# Designing a minibinder against a Dactylosporangium anti-sigma factor antagonist

The target is an anti-sigma factor antagonist from Dactylosporangium.

Target sequence: MGDAMVRTTRSGDALVVEVLGPLEAATVGALRSVVLDTIDAQRPAVLTVDLRRVPFMDSIGIGTLVAINNKTRDVGGRMEVRSPSPFVHRLLQVTGLTELFGLPDLPVDAPVSGAGVILPQQ

Starting minibinder: SFFFSRFSKEELRRIFPGGMPQLEYDILQIPLSEERKRRLVERAIRGLRELYREFVRELEEAEEAQ

Computed backbone of the complex, before any changes:
Amino acid sequence: MGDAMVRTTRSGDALVVEVLGPLEAATVGALRSVVLDTIDAQRPAVLTVDLRRVPFMDSIGIGTLVAINNKTRDVGGRMEVRSPSPFVHRLLQVTGLTELFGLPDLPVDAPVSGAGVILPQQ
Amino acid sequence: SFFFSRFSKEELRRIFPGGMPQLEYDILQIPLSEERKRRLVERAIRGLRELYREFVRELEEAEEAQ
């Protein structure tokens, strides 16, 4: 069973960083260092941070996404966030960061219809 | 609501109080005017506090329904 915290995929000038597991105080130190060093080395024109495998995030994790965005812009690229869970999306929305990360705001008072489908991790 | 039901109380406590100073620092590094950065910090702190109040209210309602 692998414990990789990030998986990176490069395609031309684009870089996809997939975060594997929670983004919180206990996990962000090594992840932040690896991702920032990768951005320095590869200087991507577009960085996508994929959060589909992030079940939980705290305020330190939110700050880490901001730091990654700042670094990407420092090297001349742009960042976006993809596939946040409803919980993570809500955190980004209440902190006012959805626009910074290329995400729409969702209605917070709209009823949640239908059961969520829990997809097994592979 | 289901928003909070997937997490332990300990995990939720970590979301709301512990990282706000680091988050503030990271926002202040965004390449925006000083006025816009401070408004974003204010929005972020207010948003997390309001979400924490929602969490506390949902816990109180769940306890009353028992």

Every structure and binding outcome described here is predicted by computer rather than measured.

## The binder's helices and connecting loop

What happens when the starting binder takes L12F and L48R? L12, in its first helix, has no steady target contact, while L48, in its second, rests on the target's T95. Predicted affinity is far lower than for the parent, meaning the best design so far, and no reliable binding pose emerges. A charged arginine may suit the snug site beside T95 poorly, though L12F could also be responsible.

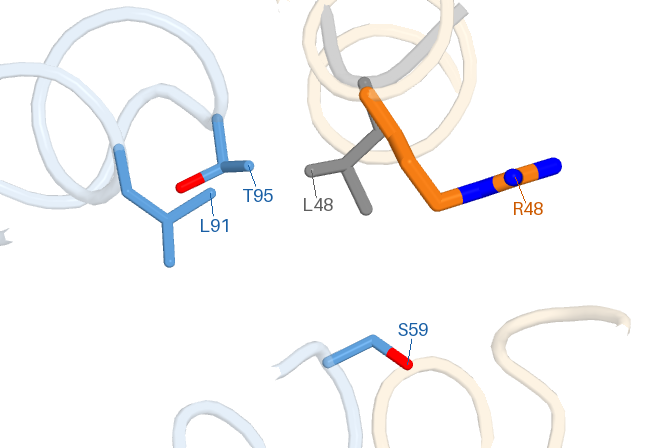
L48R near the target's S59, L91 and T95, with the old side chain gray, the new one orange and target residues blue. The close-ups each come from a single predicted structure, whose polar contacts are dashed; the description keeps to bonds found in a majority of the models.

How does the binder fare with F3K and D26I? F3, in the N-terminal loop, lies against the target's F87 and R90. D26, in the first helix, forms a salt bridge with the target's R32, touches G63 and V66, and makes a backbone hydrogen bond with N70. This design ranks far lower, and its placement is uncertain. Lysine removes an aromatic ring, and β-branched isoleucine may fit the helix badly; either could contribute.

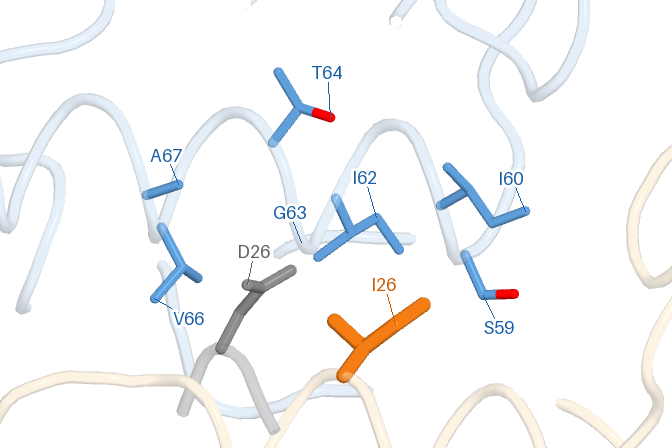
D26I, laid onto the parent's pose, near the target's G63, V66 and A67.

What about L12W with A44N? The binder's L12 makes no lasting contact, and A44, in the second helix, sits against the target's T95. The design is expected to be a much weaker binder and has no convincing pose. Asparagine may crowd a spot that fits alanine, or the bulky tryptophan may disturb the binder's own fold.

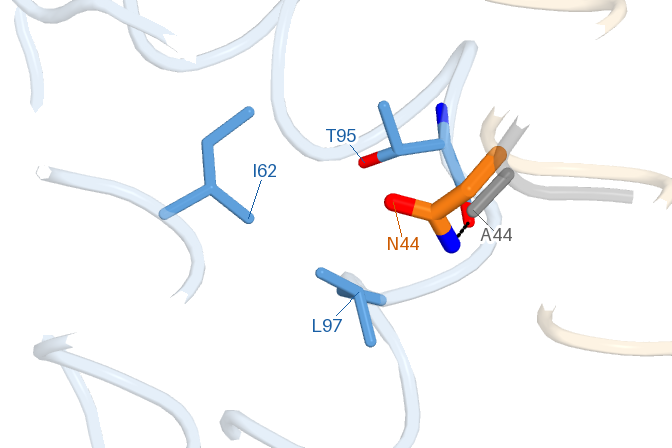
A44N near the target's I62, T95 and L97.

How do D26L and Q29E affect the first helix's hold on the target? The binder's D26 meets the target's R32, G63, V66 and N70, whereas Q29 only grazes N70. Predicted affinity decreases sharply. The new L26 keeps just the contact with G63, and E29 still grazes N70. Leucine probably gives up aspartate's interactions without supplying replacements, although the added charge at 29 may matter too.

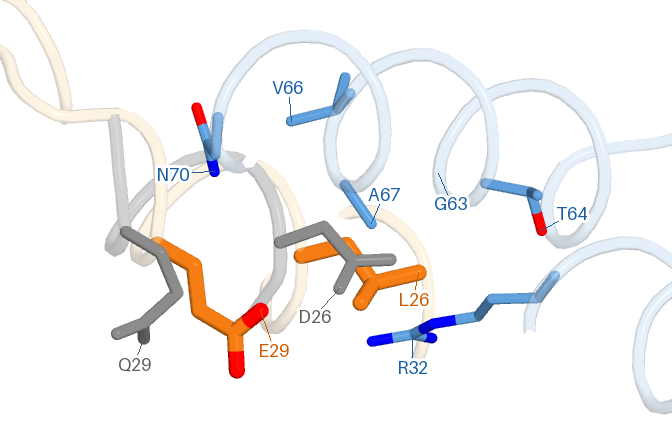
D26L and Q29E near the target's R32, G63, V66 and N70.

What does P31I do on its own? P31, in the loop between the binder's helices, only brushes the target's N70 and R73. Predicted affinity is much lower, with no dependable pose. Such light contacts do not explain the loss; proline's rigid ring may instead shape the loop that positions the helices.

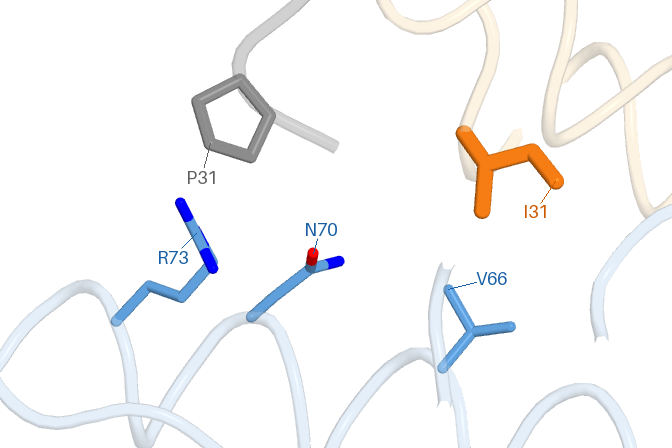
P31I, laid onto the parent's pose, near the target's V66, N70 and R73.

## The N-terminal loop and the helical leucines

What follows from F2P, in the binder's N-terminal loop? F2 has no steady contact with the target. Predicted affinity is essentially unchanged, and the parent stays. P2 makes no steady contact either, though the binder's R14 gains a backbone hydrogen bond with the target's S59. In this parent, position 2 seems to contribute little.

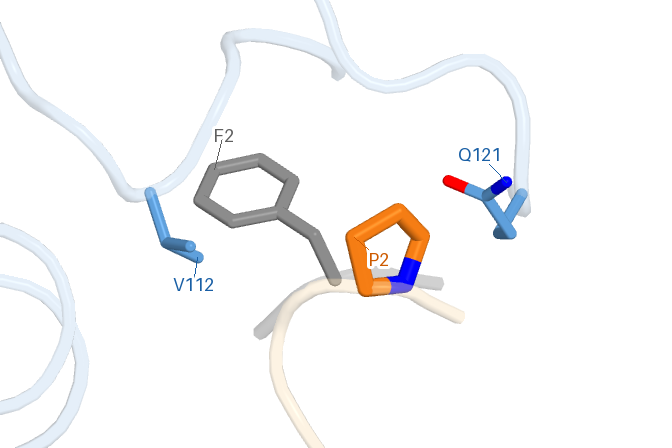
F2P near the target's V112 and Q121.

How does the first helix respond to L23N with D26L? The binder's L23 leans on the target's I62, and D26 spans the target's R32, G63, V66 and N70. The design ranks far lower and lacks a trustworthy pose. Polar asparagine is a poor partner for isoleucine, but D26L has already appeared in a much weaker prediction, so the blame cannot be assigned.

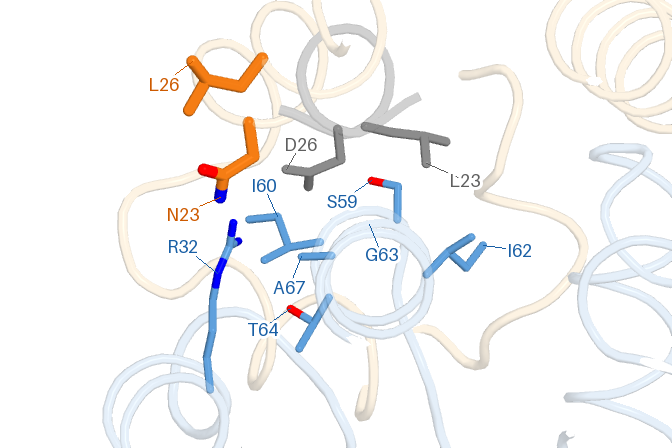
D26L and L23N, laid onto the parent's pose, near the target's R32, I62 and G63.

What does L48Q alone do where the binder's leucine covers the target's T95? Predicted affinity decreases. Q48 hydrogen-bonds to the target's S59 and T95 and touches L91, but the binder's G19 loses its backbone hydrogen bond with S59, and its L40 leaves the target's L97. Burying a polar group costs interactions with water, which the new bonds may not repay. A preference for nonpolar side chains here would also fit the L48R design.

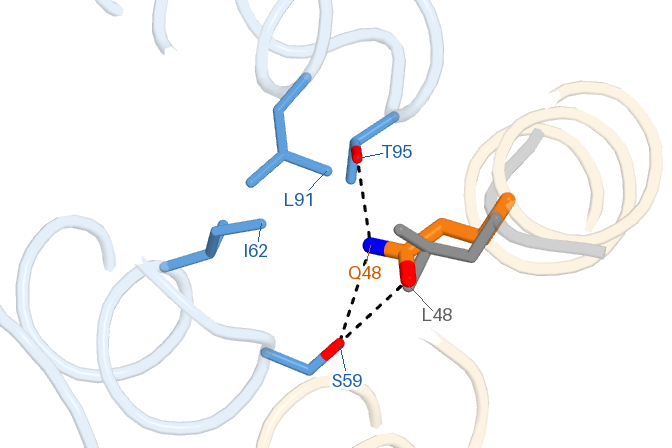
L48Q near the target's S59, L91 and T95.

## Around the target's F56, D58 and S59

What is the effect of I15N, in the binder's first helix? I15 lies on the target's F56 and D58 and makes a backbone hydrogen bond with S59. Predicted affinity is higher, and this design becomes the parent.

The pose shifts. N15 stays on D58 and adds a backbone-to-backbone hydrogen bond with S59, while the binder's F16 settles onto F56 and D58 and also bonds with S59. This apparently outweighs the loss of links from the binder's R14, G19 and L51 to the target's E24, S59 and R90, respectively. Removing the hydrophobic isoleucine may let the helix seat itself better.

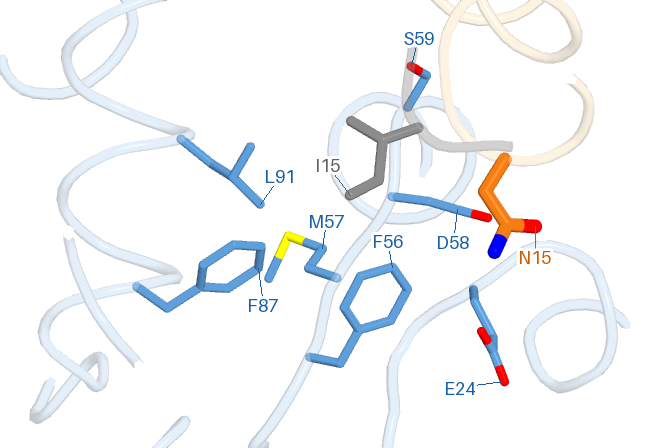
I15N near the target's F56, D58 and S59.

With N15 in place, how do G19H and L23R fare in the same helix? The binder's G19 skims the target's S59 and I60, and L23 rests on I62. A much weaker binder is expected, and no pose is well supported. Histidine may need room that glycine does not, while arginine puts a charge against a hydrophobic partner.

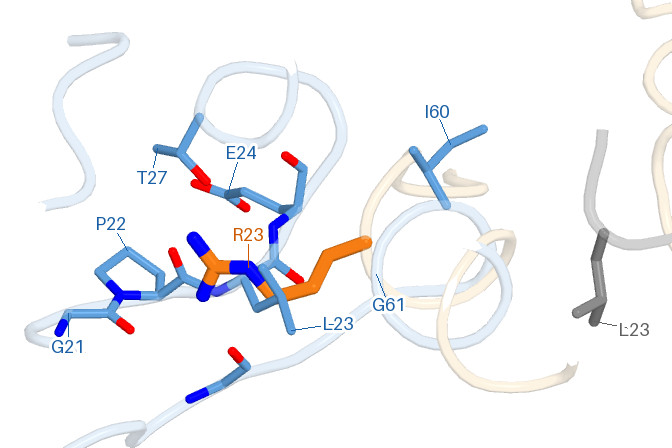
The binder's L23R, laid onto the parent's pose, near the target's E24, F56 and I60.

What comes of pairing P31T with E54A? In this parent, the binder's loop residue P31 touches the target's R73, and E54, in the second helix, touches V112. Predicted affinity is far lower, and the binder cannot be placed reliably. As with P31I, the loop may lose its shape, though alanine also removes most of the side chain that reaches V112.

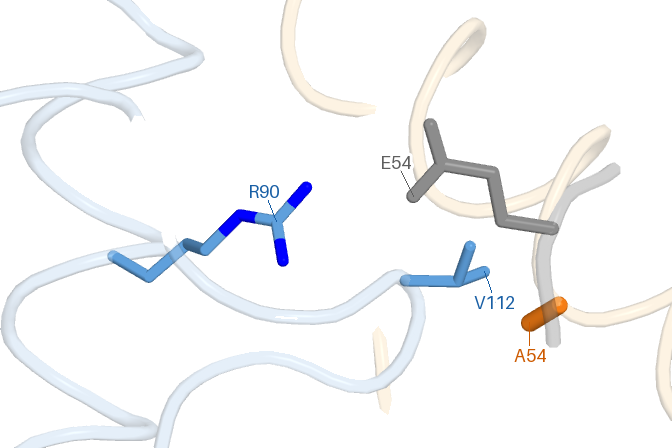
E54A, laid onto the parent's pose, near the target's R90 and V112.

Where do N15L and R43Q leave the design? The binder's N15 contacts the target's D58 and bonds with S59; R43, in the second helix, hydrogen-bonds to the backbone of the target's Q93 and lies on G96. The design ranks lower.

The pose moves again. L15 touches the target's F56, D58 and L91 but lacks the backbone-to-backbone bond with S59, and the binder's F16 loses F56, D58 and S59. Q43 touches the target's T95 and G96 without bonding to Q93. Leucine seems to displace F16 much as isoleucine does, though the missing arginine bond may share the cost.

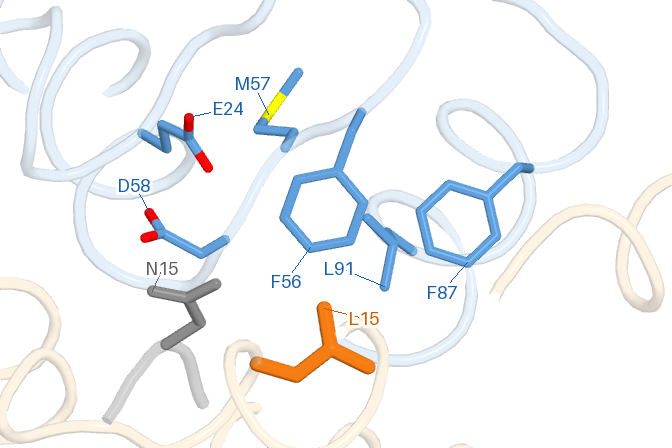
N15L near the target's F56, D58 and L91.

How does the binder respond to F7V and G19T? F7, in the N-terminal loop, lies against the target's F56, and G19 skims S59 and I60. Predicted affinity is lower. Neither new residue holds a steady contact. The binder's N15 loses its bonds with S59, and its F16 leaves the target's D58 while gaining L91. Valine is probably too short to reach F56, and threonine may push the helix away from S59.

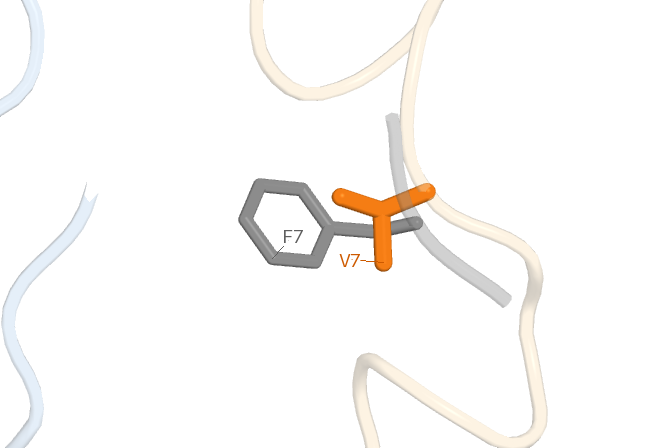
F7V, with the parent laid onto the new pose and no target residue close enough to be drawn.

## The target's hydrophobic surfaces at I62, V66 and F87

What do L23Y and F55I do together? The binder's L23 meets the target's I62, and F55, in the second helix, meets F87. Predicted affinity decreases steeply, leaving no credible pose. Tyrosine may be too large for leucine's place, or branched isoleucine may fail to reach F87.

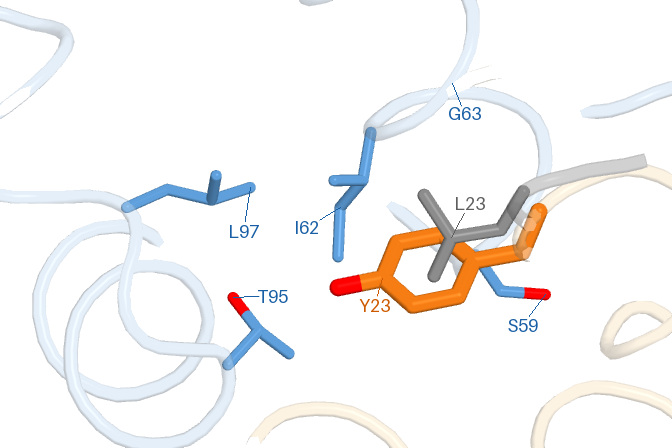
L23Y near the target's I62, T95 and L97.

And what of M20L with F55M? M20, in the binder's first helix, barely reaches the target's S59, while F55 lies against F87. Predicted affinity increases, and both substitutions pass into the new parent.

L20 remains peripheral, but M55 touches the target's V112 as well as F87. The binder's F16 gains the target's F87 and L91, and its E58 reaches the target's P111. Long, flexible methionine may let this cluster pack more closely, although L20 could help by stabilizing its helix.

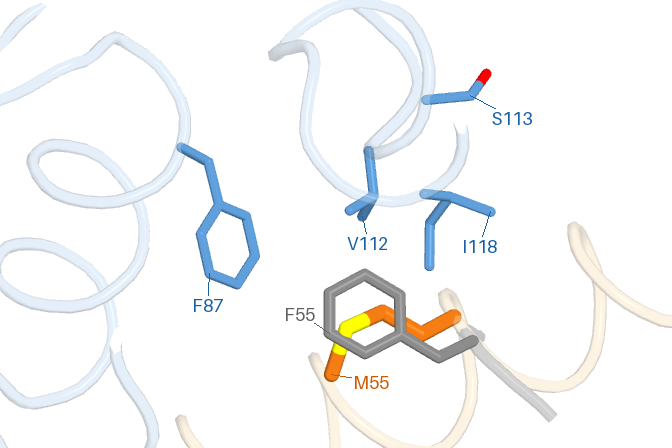
F55M near the target's F87, V112 and S113.

How does this parent take F3N and L23N? The binder's F3 now rests on the target's F56, and L23 on I62. It is expected to be a far weaker binder, with no settled pose. Both substitutions replace a hydrophobic contact with a small polar amide, so either could account for the result.

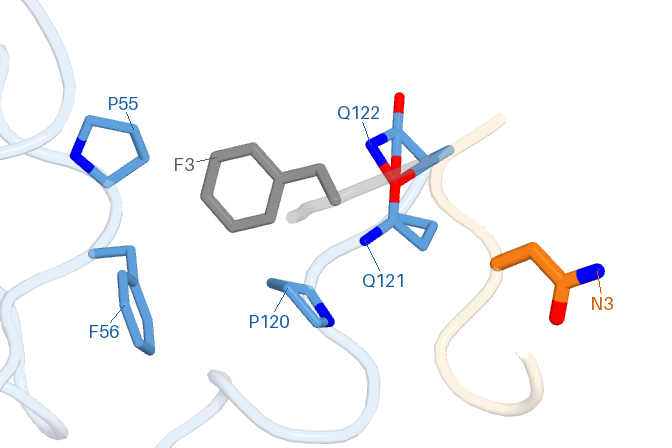
F3N, laid onto the parent's pose, near the target's P55 and F56.

What happens with N15K and D26Y? The binder's N15 touches the target's D58 and bonds with S59, while D26 pairs with the target's R32 and contacts G63, V66 and N70. The design ranks higher and becomes the parent, keeping both substitutions.

K15 retains the D58 contact and S59 bonds, reaches the target's F56 and forms a salt bridge with its E24. Y26 gives up R32 but keeps G63, V66 and N70 and adds the target's A67. The binder's F2, F3 and F4 gain the target's S113, F87 and V112, respectively, while its A44 and L51 leave T95 and V94. Lysine's charge suits the acidic neighborhood, and tyrosine's flat ring may cover the target's helix better than leucine or isoleucine. Their separate contributions are unknown.

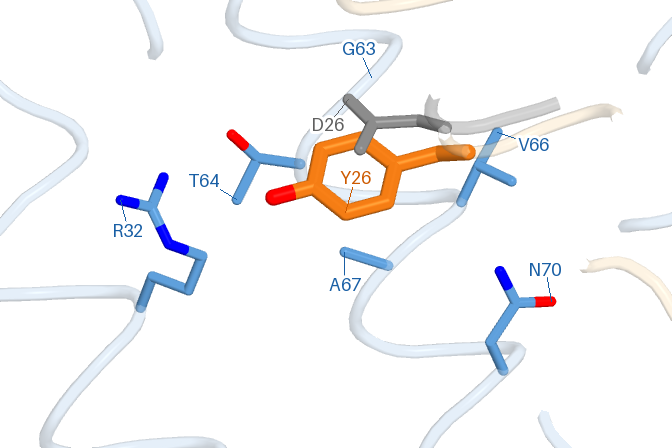
D26Y near the target's G63, V66, A67 and N70.

How do F16M and I30L compare with this parent? The binder's F16 lies among the target's F56, D58, F87 and L91 and makes a backbone hydrogen bond with S59; I30, in the connecting loop, touches the target's V66 and L100. Predicted affinity is lower.

M16 keeps only the S59 bond, and L30 only L100. The binder's N-terminal loop rearranges its contacts, and its K15 loses the backbone-to-backbone bond with S59. Methionine probably cannot fill the ring's place, though losing V66 may also count.

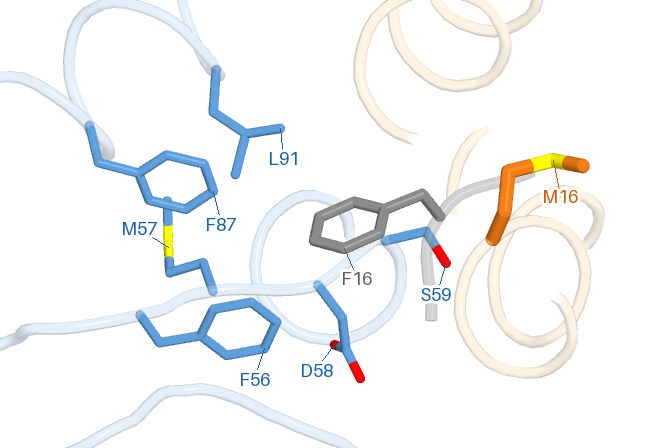
F16M near the target's F56, D58, F87 and L91.

## What the target wants from a binder

The best design carries I15K (by way of N15), M20L, D26Y and F55M. Its predicted affinity is far higher than that of the starting binder, and its interface is modelled with confidence.

Final sequence: SFFFSRFSKEELRRKFPGGLPQLEYYILQIPLSEERKRRLVERAIRGLRELYREMVRELEEAEEAQ

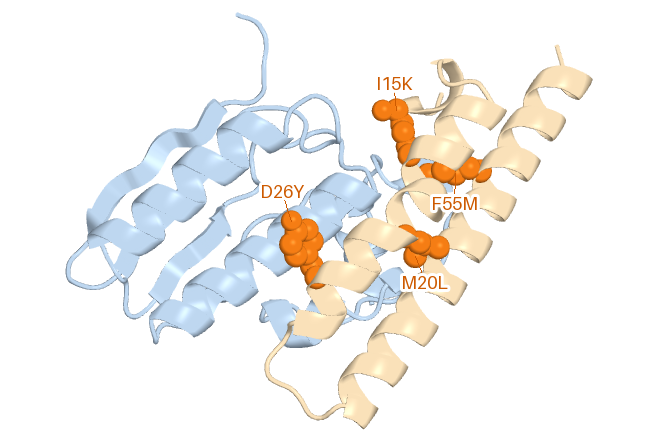
The final complex, with the target pale blue, the binder pale orange and the side chains that differ from the start as orange spheres.

The predictions favor a binder whose first helix sits closely against the target's S59. That seems to call for a polar or positive side chain at binder position 15, near the target's E24 and D58, and phenylalanine at 16, among the target's F56, F87 and L91. Further along, they favor glycine at 19, leucine at 23 against the target's I62, and tyrosine at 26 over its G63, V66 and A67. The salt bridge to the target's R32 appears dispensable.

In the binder's loops, the favored residues are phenylalanine at 3 and 7 beside the target's F56, isoleucine at 30 on its V66 and L100, and proline at 31. In the second helix, they are arginine at 43 for the target's backbone at Q93 and V94, leucine at 48 on its T95, glutamate at 54 by its R90, and methionine at 55 between its F87 and V112.

The predictions argue most directly against glutamine at binder position 48, isoleucine at 15 and replacing the proline at 31, since single substitutions test these. Paired substitutions more tentatively warn against polar or larger residues at 23, added bulk at 12, 19 or 44, leucine or isoleucine at 26, and removing the rings at 3, 7 or 16.